# Designing a Minibinder Against a Cytosolic Protein from *Bacillus coahuilensis*

The target is a cytosolic protein from *Bacillus coahuilensis*; the sequence shown may be one domain of it.

Target sequence: MAFRDMFRRFQQECETSDHHKENTLQTHYYKASVDHVFQSVESLIKANGYTIQTVSKEHGEIMAGKGKVFLVSTILVLRPFEVAVDFKLTTDKGSLTGAYPKLRGEIEEFYKMLDKDLTLVKR

Starting binder sequence: DKREEYLAEREFIISIIEEYRAQGKSVEELAARLEEVEDDEGFRNIASLYLSKQIRKLRREIA

Every structure and every outcome described here was computed, at the modelled binding interface, and none was measured in a laboratory.

## Helix 3: positions 49 and 60

Should the binder carry L49I/R60H, its affinity for the target was predicted to rise by a large margin. On helix 3, the binder's L49 had packed on the target's T74, D86, F87 and K88; I49 kept all four and added V72. At position 60, R60 had packed on the target's L78 and hydrogen-bonded to its backbone, while H60 kept the packing and hydrogen-bonded to R79 instead. The binder's R56 also gained a salt bridge with the target's D86. The extra nonpolar contact with V72 may have helped, though the two mutations were not separated. Both were carried forward in the new running best.

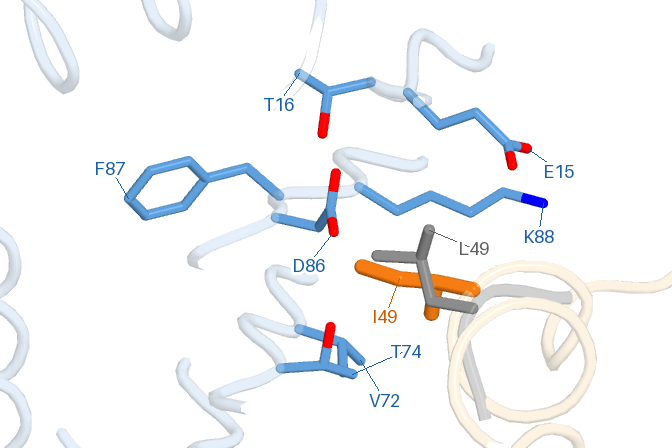
Close-up of L49I, with the old side chain gray, the new one orange and the target's E15, T16, V72, T74, D86, F87 and K88 blue. Here and below, any dashes link polar atoms that lie close in one sampled model; a bond that most other predictions lack is treated as absent in the text.

## Helix 1 and helix 3 across the sheet

Carrying L7E/R10P, the binder was predicted to be a far weaker binder than the running best. On helix 1, L7 had packed on the target's M63, and R10 had packed on H59 and E61 and formed a salt bridge with E61. The variant could not be placed reliably on the target, so its new contacts cannot be read. A likely cost was the loss of R10's positive charge opposite E61. The running best was unchanged.

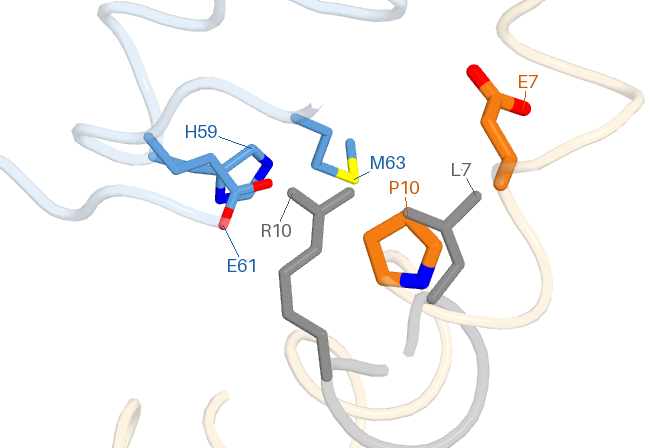
Close-up of L7E and R10P, the variant laid onto the earlier design's pose, beside the target's H59, E61 and M63.

The Y6N/R56A substitution was predicted to reduce affinity for the target sharply. The binder's Y6, on helix 1, had hydrogen-bonded to the target's E61 and packed on E61, M63, F70 and V72. R56, on helix 3, had formed salt bridges with D18 and D86 and packed on L76. No trustworthy pose emerged for the variant. Alanine has no charge to offer the two aspartates, which probably contributed. The running best stayed in place.

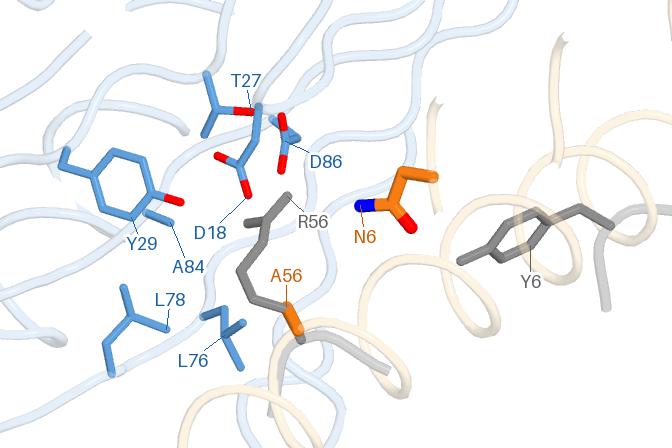
Close-up of Y6N and R56A beside the target's D18, T27, Y29, L76, L78, A84 and D86.

For the R10M/I46A/R56Y/H60T variant, the strength of binding was predicted to shrink greatly. In the running best, R10 and R56 paired with acidic target residues, the loop residue I46 packed on the target's F70 and T90, and H60 contacted L78 and R79. The variant's position on the target was again uncertain. Methionine and tyrosine both lack arginine's positive charge, a plausible source of the loss, but four mutations came together and none can be singled out. The running best was kept.

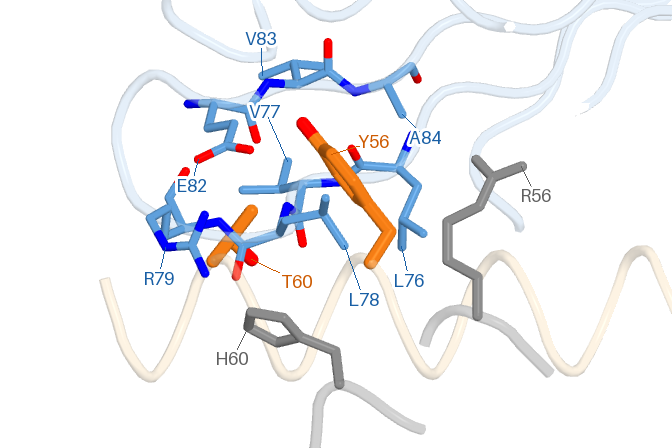
Close-up of R56Y and H60T, the variant laid onto the earlier design's pose, beside the target's L76, V77, L78, R79, E82, V83 and A84.

Scored: L7S/Y50V. Verdict: a large predicted loss. The binder's L7 had packed on the target's M63, whereas S7 made no lasting contact. Y50, on helix 3, had only grazed H59, E61 and T74, and V50 grazed E61 alone. The binder's K53 also lost its packing on G60. Serine is small and polar, so it probably suited M63 less well than leucine did. Neither mutation was retained.

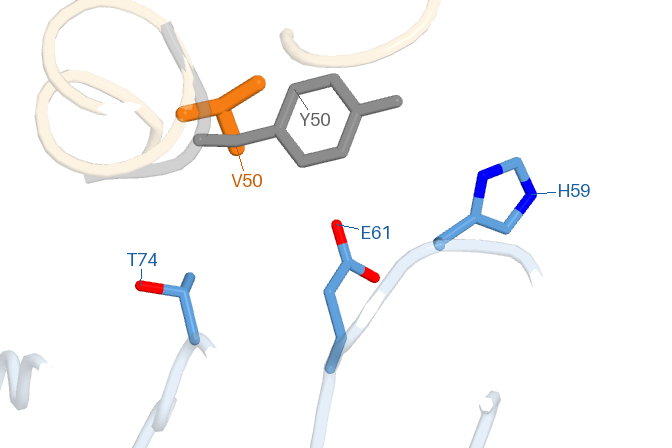
Close-up of Y50V beside the target's H59, E61 and T74.

The Y6E/H60N variant of the binder was predicted to engage the target far less strongly than the running best did. Y6 had set its ring among the target's M63, F70 and V72 while hydrogen-bonding to E61; H60 had packed on L78 and hydrogen-bonded to R79. The variant gave no dependable pose from which to read replacements. Losing the aromatic ring, as Y6N also did, was probably costly. The running best did not change.

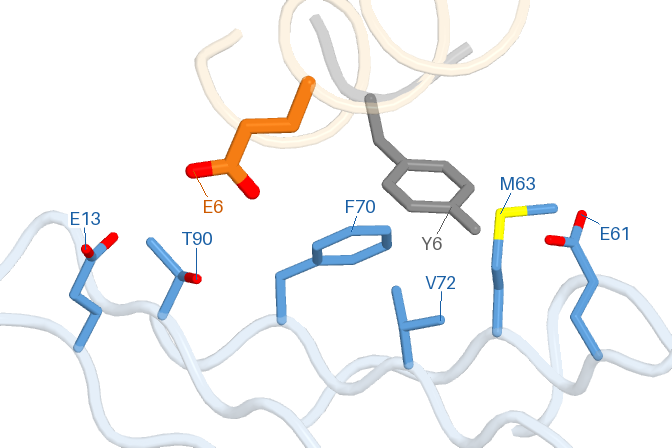
Close-up of Y6E, the variant laid onto the earlier design's pose, beside the target's E13, E61, M63, F70, V72 and T90.

## The ends of the two helices

Should the binder carry R3A/H60R, its affinity for the target was predicted to fall. R3, near the start of helix 1, had packed on the target's Q53 and F70 and hydrogen-bonded to T54; A3 kept only F70. R60 still packed on L78 and formed a salt bridge with E82, but it also sat close to the target's R79. Two positive charges near each other may have offset the new salt bridge. The running best was retained.

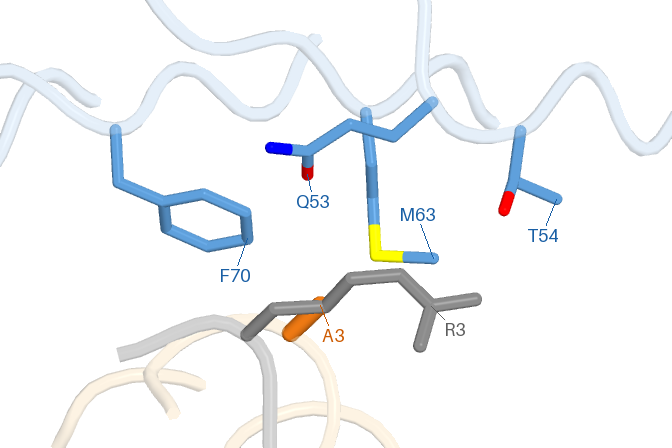
Close-up of R3A beside the target's Q53, T54, M63 and F70.

Carrying R56H/H60V, the binder was predicted to be a far weaker binder than the running best. H56 packed on the target's L76 and L78 but lost both of R56's salt bridges, with D18 and D86. V60 merely brushed L78 and R79. The binder's K53 picked up a salt bridge with D86, yet gave up its hydrogen bond to the backbone of H59 and its packing on G60. Histidine is mostly uncharged near neutral pH, so it was probably a poorer partner for the aspartates. The running best stood.

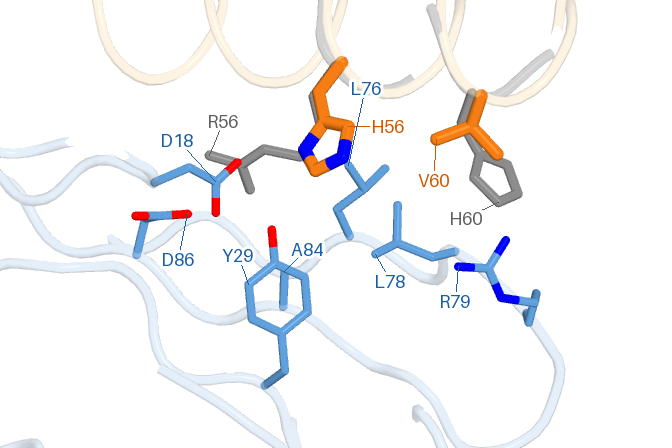
Close-up of R56H and H60V beside the target's D18, Y29, L76, L78, R79, A84 and D86.

## The loop and the start of helix 3

The I46Y/I49H substitution was predicted to reduce affinity for the target. I46 had packed on the target's F70 and T90, while Y46 only skimmed K88. H49 held on to T74, D86, F87 and K88 and gained a hydrogen bond to the backbone of T16, but lost V72. Elsewhere, the binder's R56 exchanged its salt bridge with D86 for a hydrogen bond to Y29. Polar histidine probably suited the nonpolar V72 less well than isoleucine. Neither mutation was kept.

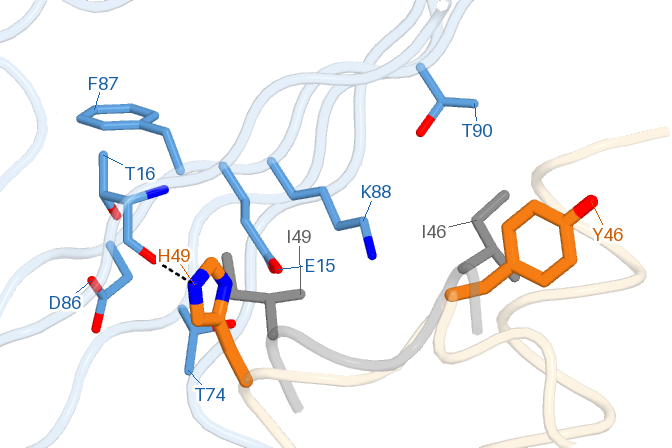
Close-up of I46Y and I49H beside the target's E15, T16, T74, D86, F87, K88 and T90.

## Helix 3 at D18, L76 and D86

For the R56K/K57Q variant, the strength of binding was predicted to grow. K56 kept R56's salt bridges with the target's D18 and D86 and its packing on L76, and Q57 packed on L76 as K57 had. The binder's K2 also gained packing on T91. Lysine preserves the positive charge at position 56, which fits the retained salt bridges, but contacts this similar do not explain the gain. Both mutations joined the running best.

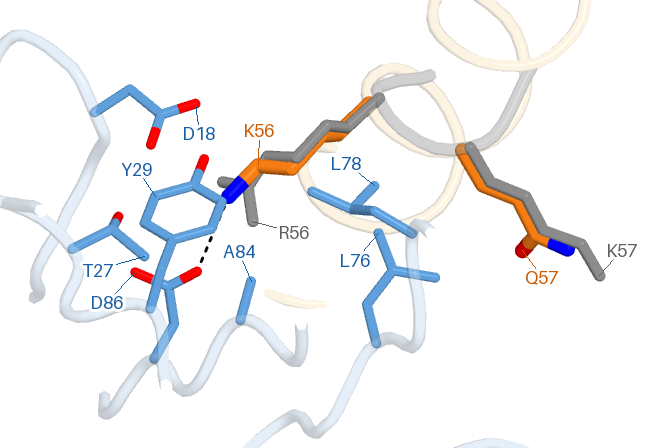
Close-up of R56K and K57Q beside the target's D18, T27, Y29, L76, L78, A84 and D86.

## Helix 1, the loop and the middle of helix 3

Scored: E5K/R10W/S48P/K53M. Verdict: a large predicted loss. The binder's E5 had no lasting contact with the target. R10 paired with E61, S48 hydrogen-bonded to E15 and K88, and K53 hydrogen-bonded to the backbone of H59 while packing on G60, T74 and L76. The variant could not be docked with any assurance. Tryptophan cannot replace R10's charge opposite E61, one probable cost among four joint mutations. The running best remained.

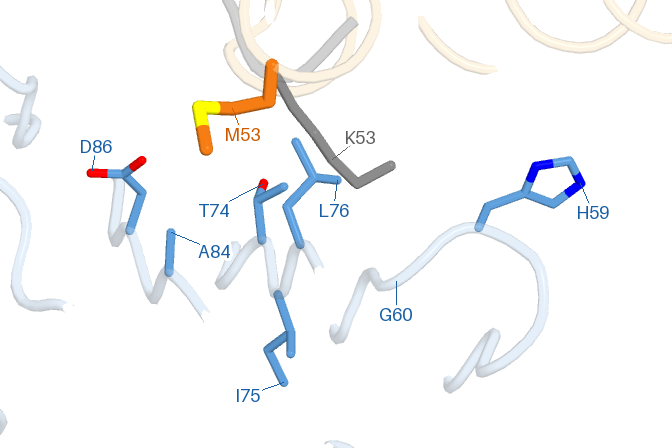
Close-up of K53M beside the target's H59, G60, T74, I75, L76, A84 and D86.

The K2L/N45F variant of the binder was predicted to engage the target far less strongly than the running best did. K2 had packed on the target's F70, T90, T91 and D92, with a salt bridge to D92; L2 kept only F70. N45 had used its backbone to hydrogen-bond to K88. F45 lost that bond but packed on F70, V72, K88 and T90. Meanwhile the binder's Y6 and I46 both lost F70. Bulky F45 may have crowded them out. The running best was not replaced.

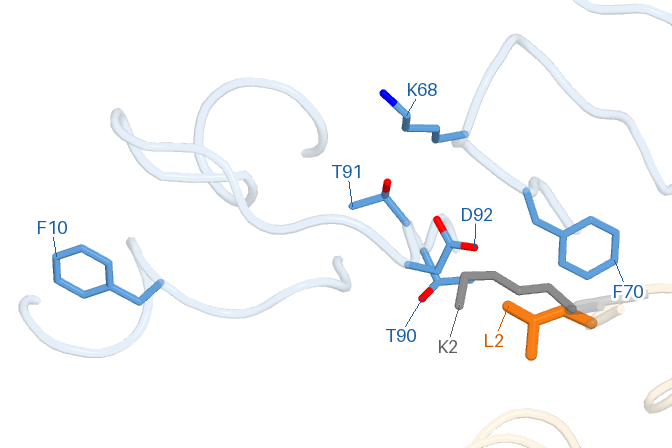
Close-up of K2L beside the target's F10, K68, F70, T90, T91 and D92.

Should the binder carry K2R/Y6R/K53L/Q57F, its affinity for the target was predicted to fall steeply. These positions had supplied the salt bridge with the target's D92, the aromatic packing on M63, F70 and V72, the hydrogen bond to the backbone of H59, and packing on L76. The variant had no reliable pose. R6 lacks an aromatic ring, like N6 and E6 before it, which probably hurt. The running best held.

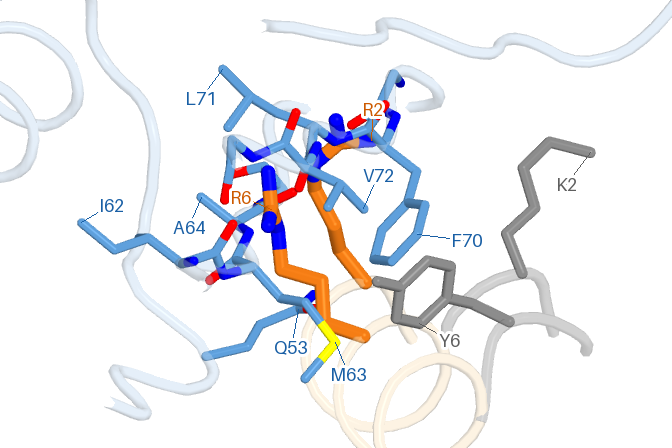
Close-up of K2R and Y6R, the variant laid onto the earlier design's pose, beside the target's Q53, I62, M63, A64, G65, V69, F70, L71, V72 and S73.

Carrying E5W/R10Y, the binder was predicted to be a far weaker binder than the running best. E5 had made no steady contact, while R10 had formed its salt bridge with the target's E61 and packed on H59 and E61. The variant's placement could not be trusted. Tyrosine offers no positive charge to E61, a likely part of the loss. Both mutations were dropped.

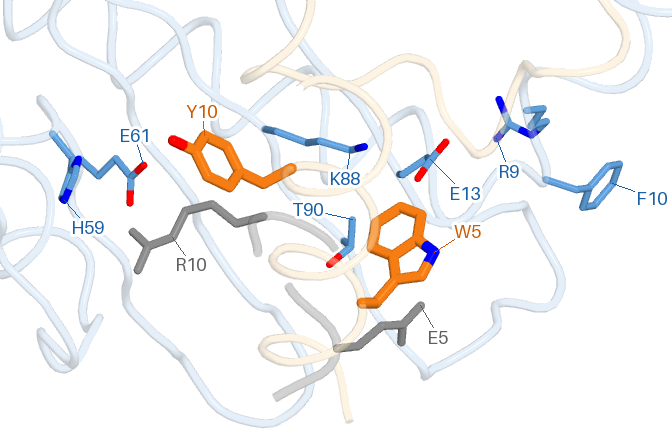
Close-up of E5W and R10Y beside the target's R9, F10, E13, H59, E61, K88 and T90.

The K2L/I14V/R44G/I46A substitution was predicted to enhance affinity for the target. L2 packed on the target's F70, T90, T91 and D92, as K2 had, but without the salt bridge to D92. V14 grazed H59 just as I14 had. G44 lost a faint touch on E13, and A46 touched K88 lightly instead of packing on F70. The binder's R10 gained a hydrogen bond to H59, while R3 lost Q53 and T54. With more contacts lost than gained, the contacts do not account for the improvement. All four mutations were carried forward.

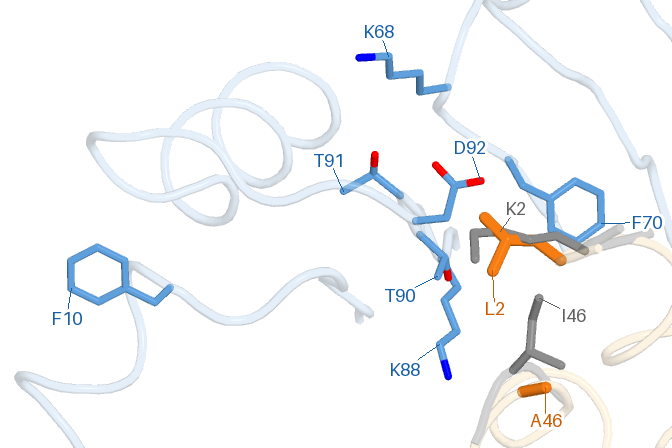
Close-up of K2L and I46A beside the target's F10, K68, F70, K88, T90, T91 and D92.

## Helix 1: positions 3, 5, 8 and 11

For the A8R/E11A variant, the strength of binding was predicted to persist, about equal to that of the running best. Neither position made steady contact with the target before or after the change, which probably explains the small effect despite the altered charges. The running best was left as it was.

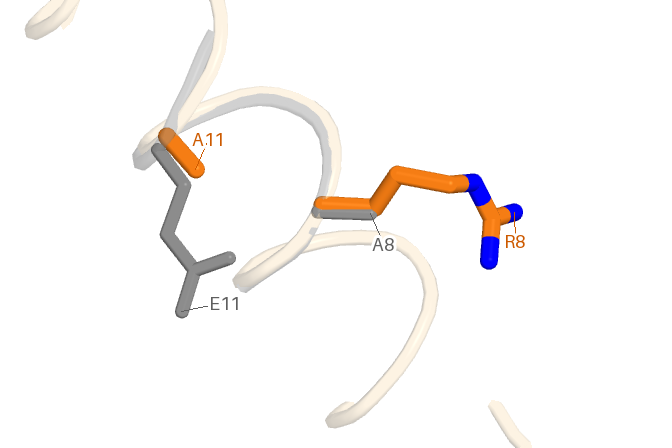
Close-up of A8R and E11A, with no target residue close enough to be drawn.

Scored: R3A/E5D. Verdict: neutral, with predicted affinity about the same. In this background R3 packed only on the target's F70, and A3 did so too. Position 5 touched nothing steadily with either residue. With so little contact altered, little change was to be expected. The running best again stayed.

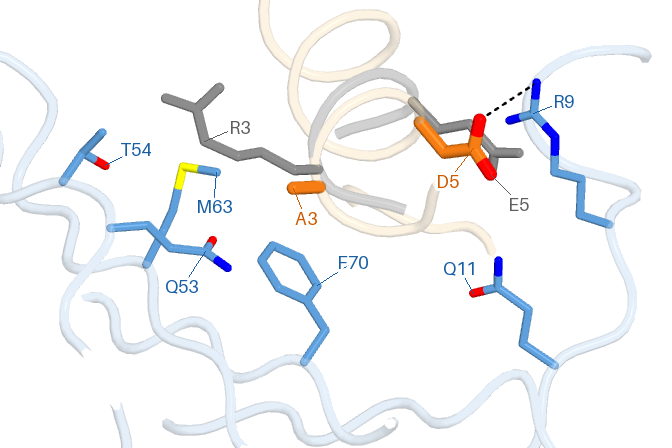
Close-up of R3A and E5D beside the target's R9, Q11, Q53, T54, M63 and F70.

## The best design

The best design overall was the one that added K2L/I14V/R44G/I46A to L49I/R60H and R56K/K57Q. It was predicted to bind far more strongly than the starting design.

Final binder sequence: DLREEYLAEREFIVSIIEEYRAQGKSVEELAARLEEVEDDEGFGNAASIYLSKQIKQLRHEIA

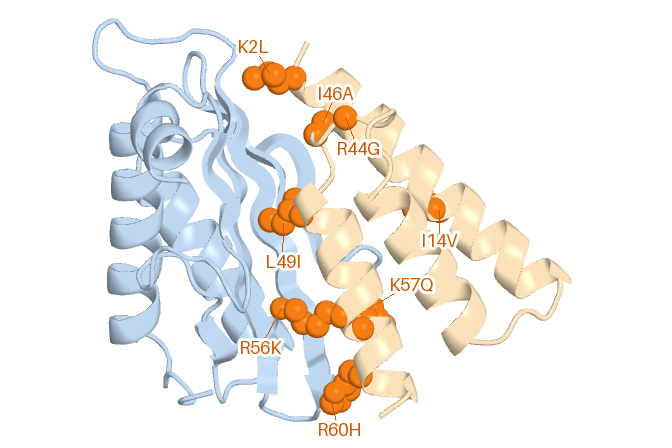
The whole final complex, with the target pale blue, the binder pale orange and the side chains that differ from the start shown as orange spheres.

## What this target wants from a binder

Every variant combined at least two mutations, so these lessons are what the predictions favor, not proven rules. On helix 1, they favor an aromatic tyrosine at position 6, against the target's E61, M63, F70 and V72, and a positive arginine at position 10, facing E61. Every replacement tried at either position accompanied a large predicted loss. Leucine at position 7 suits M63 better, it seems, than serine or glutamate.

On helix 3, isoleucine at position 49 fits the patch around V72 and F87, and a positive residue at position 56 answers D18 and D86. Lysine served there; alanine, tyrosine and histidine appeared only in weaker designs. Polar S48 and K53 also belong to the modelled interface, though their replacements were tested only in larger groups. Histidine at position 60 appeared in every improved design.

Position 2 accepted leucine in one combination but not in another, where N45F is an equally plausible culprit. Position 46 tolerated alanine in the final background. Positions 5, 8 and 11 make no steady contact, and conservative or distant changes there cost little in the last two designs. Above all, the predictions advise against removing positive charge opposite the target's acidic residues, or trading away the nonpolar and aromatic side chains that cover M63, F70 and V72.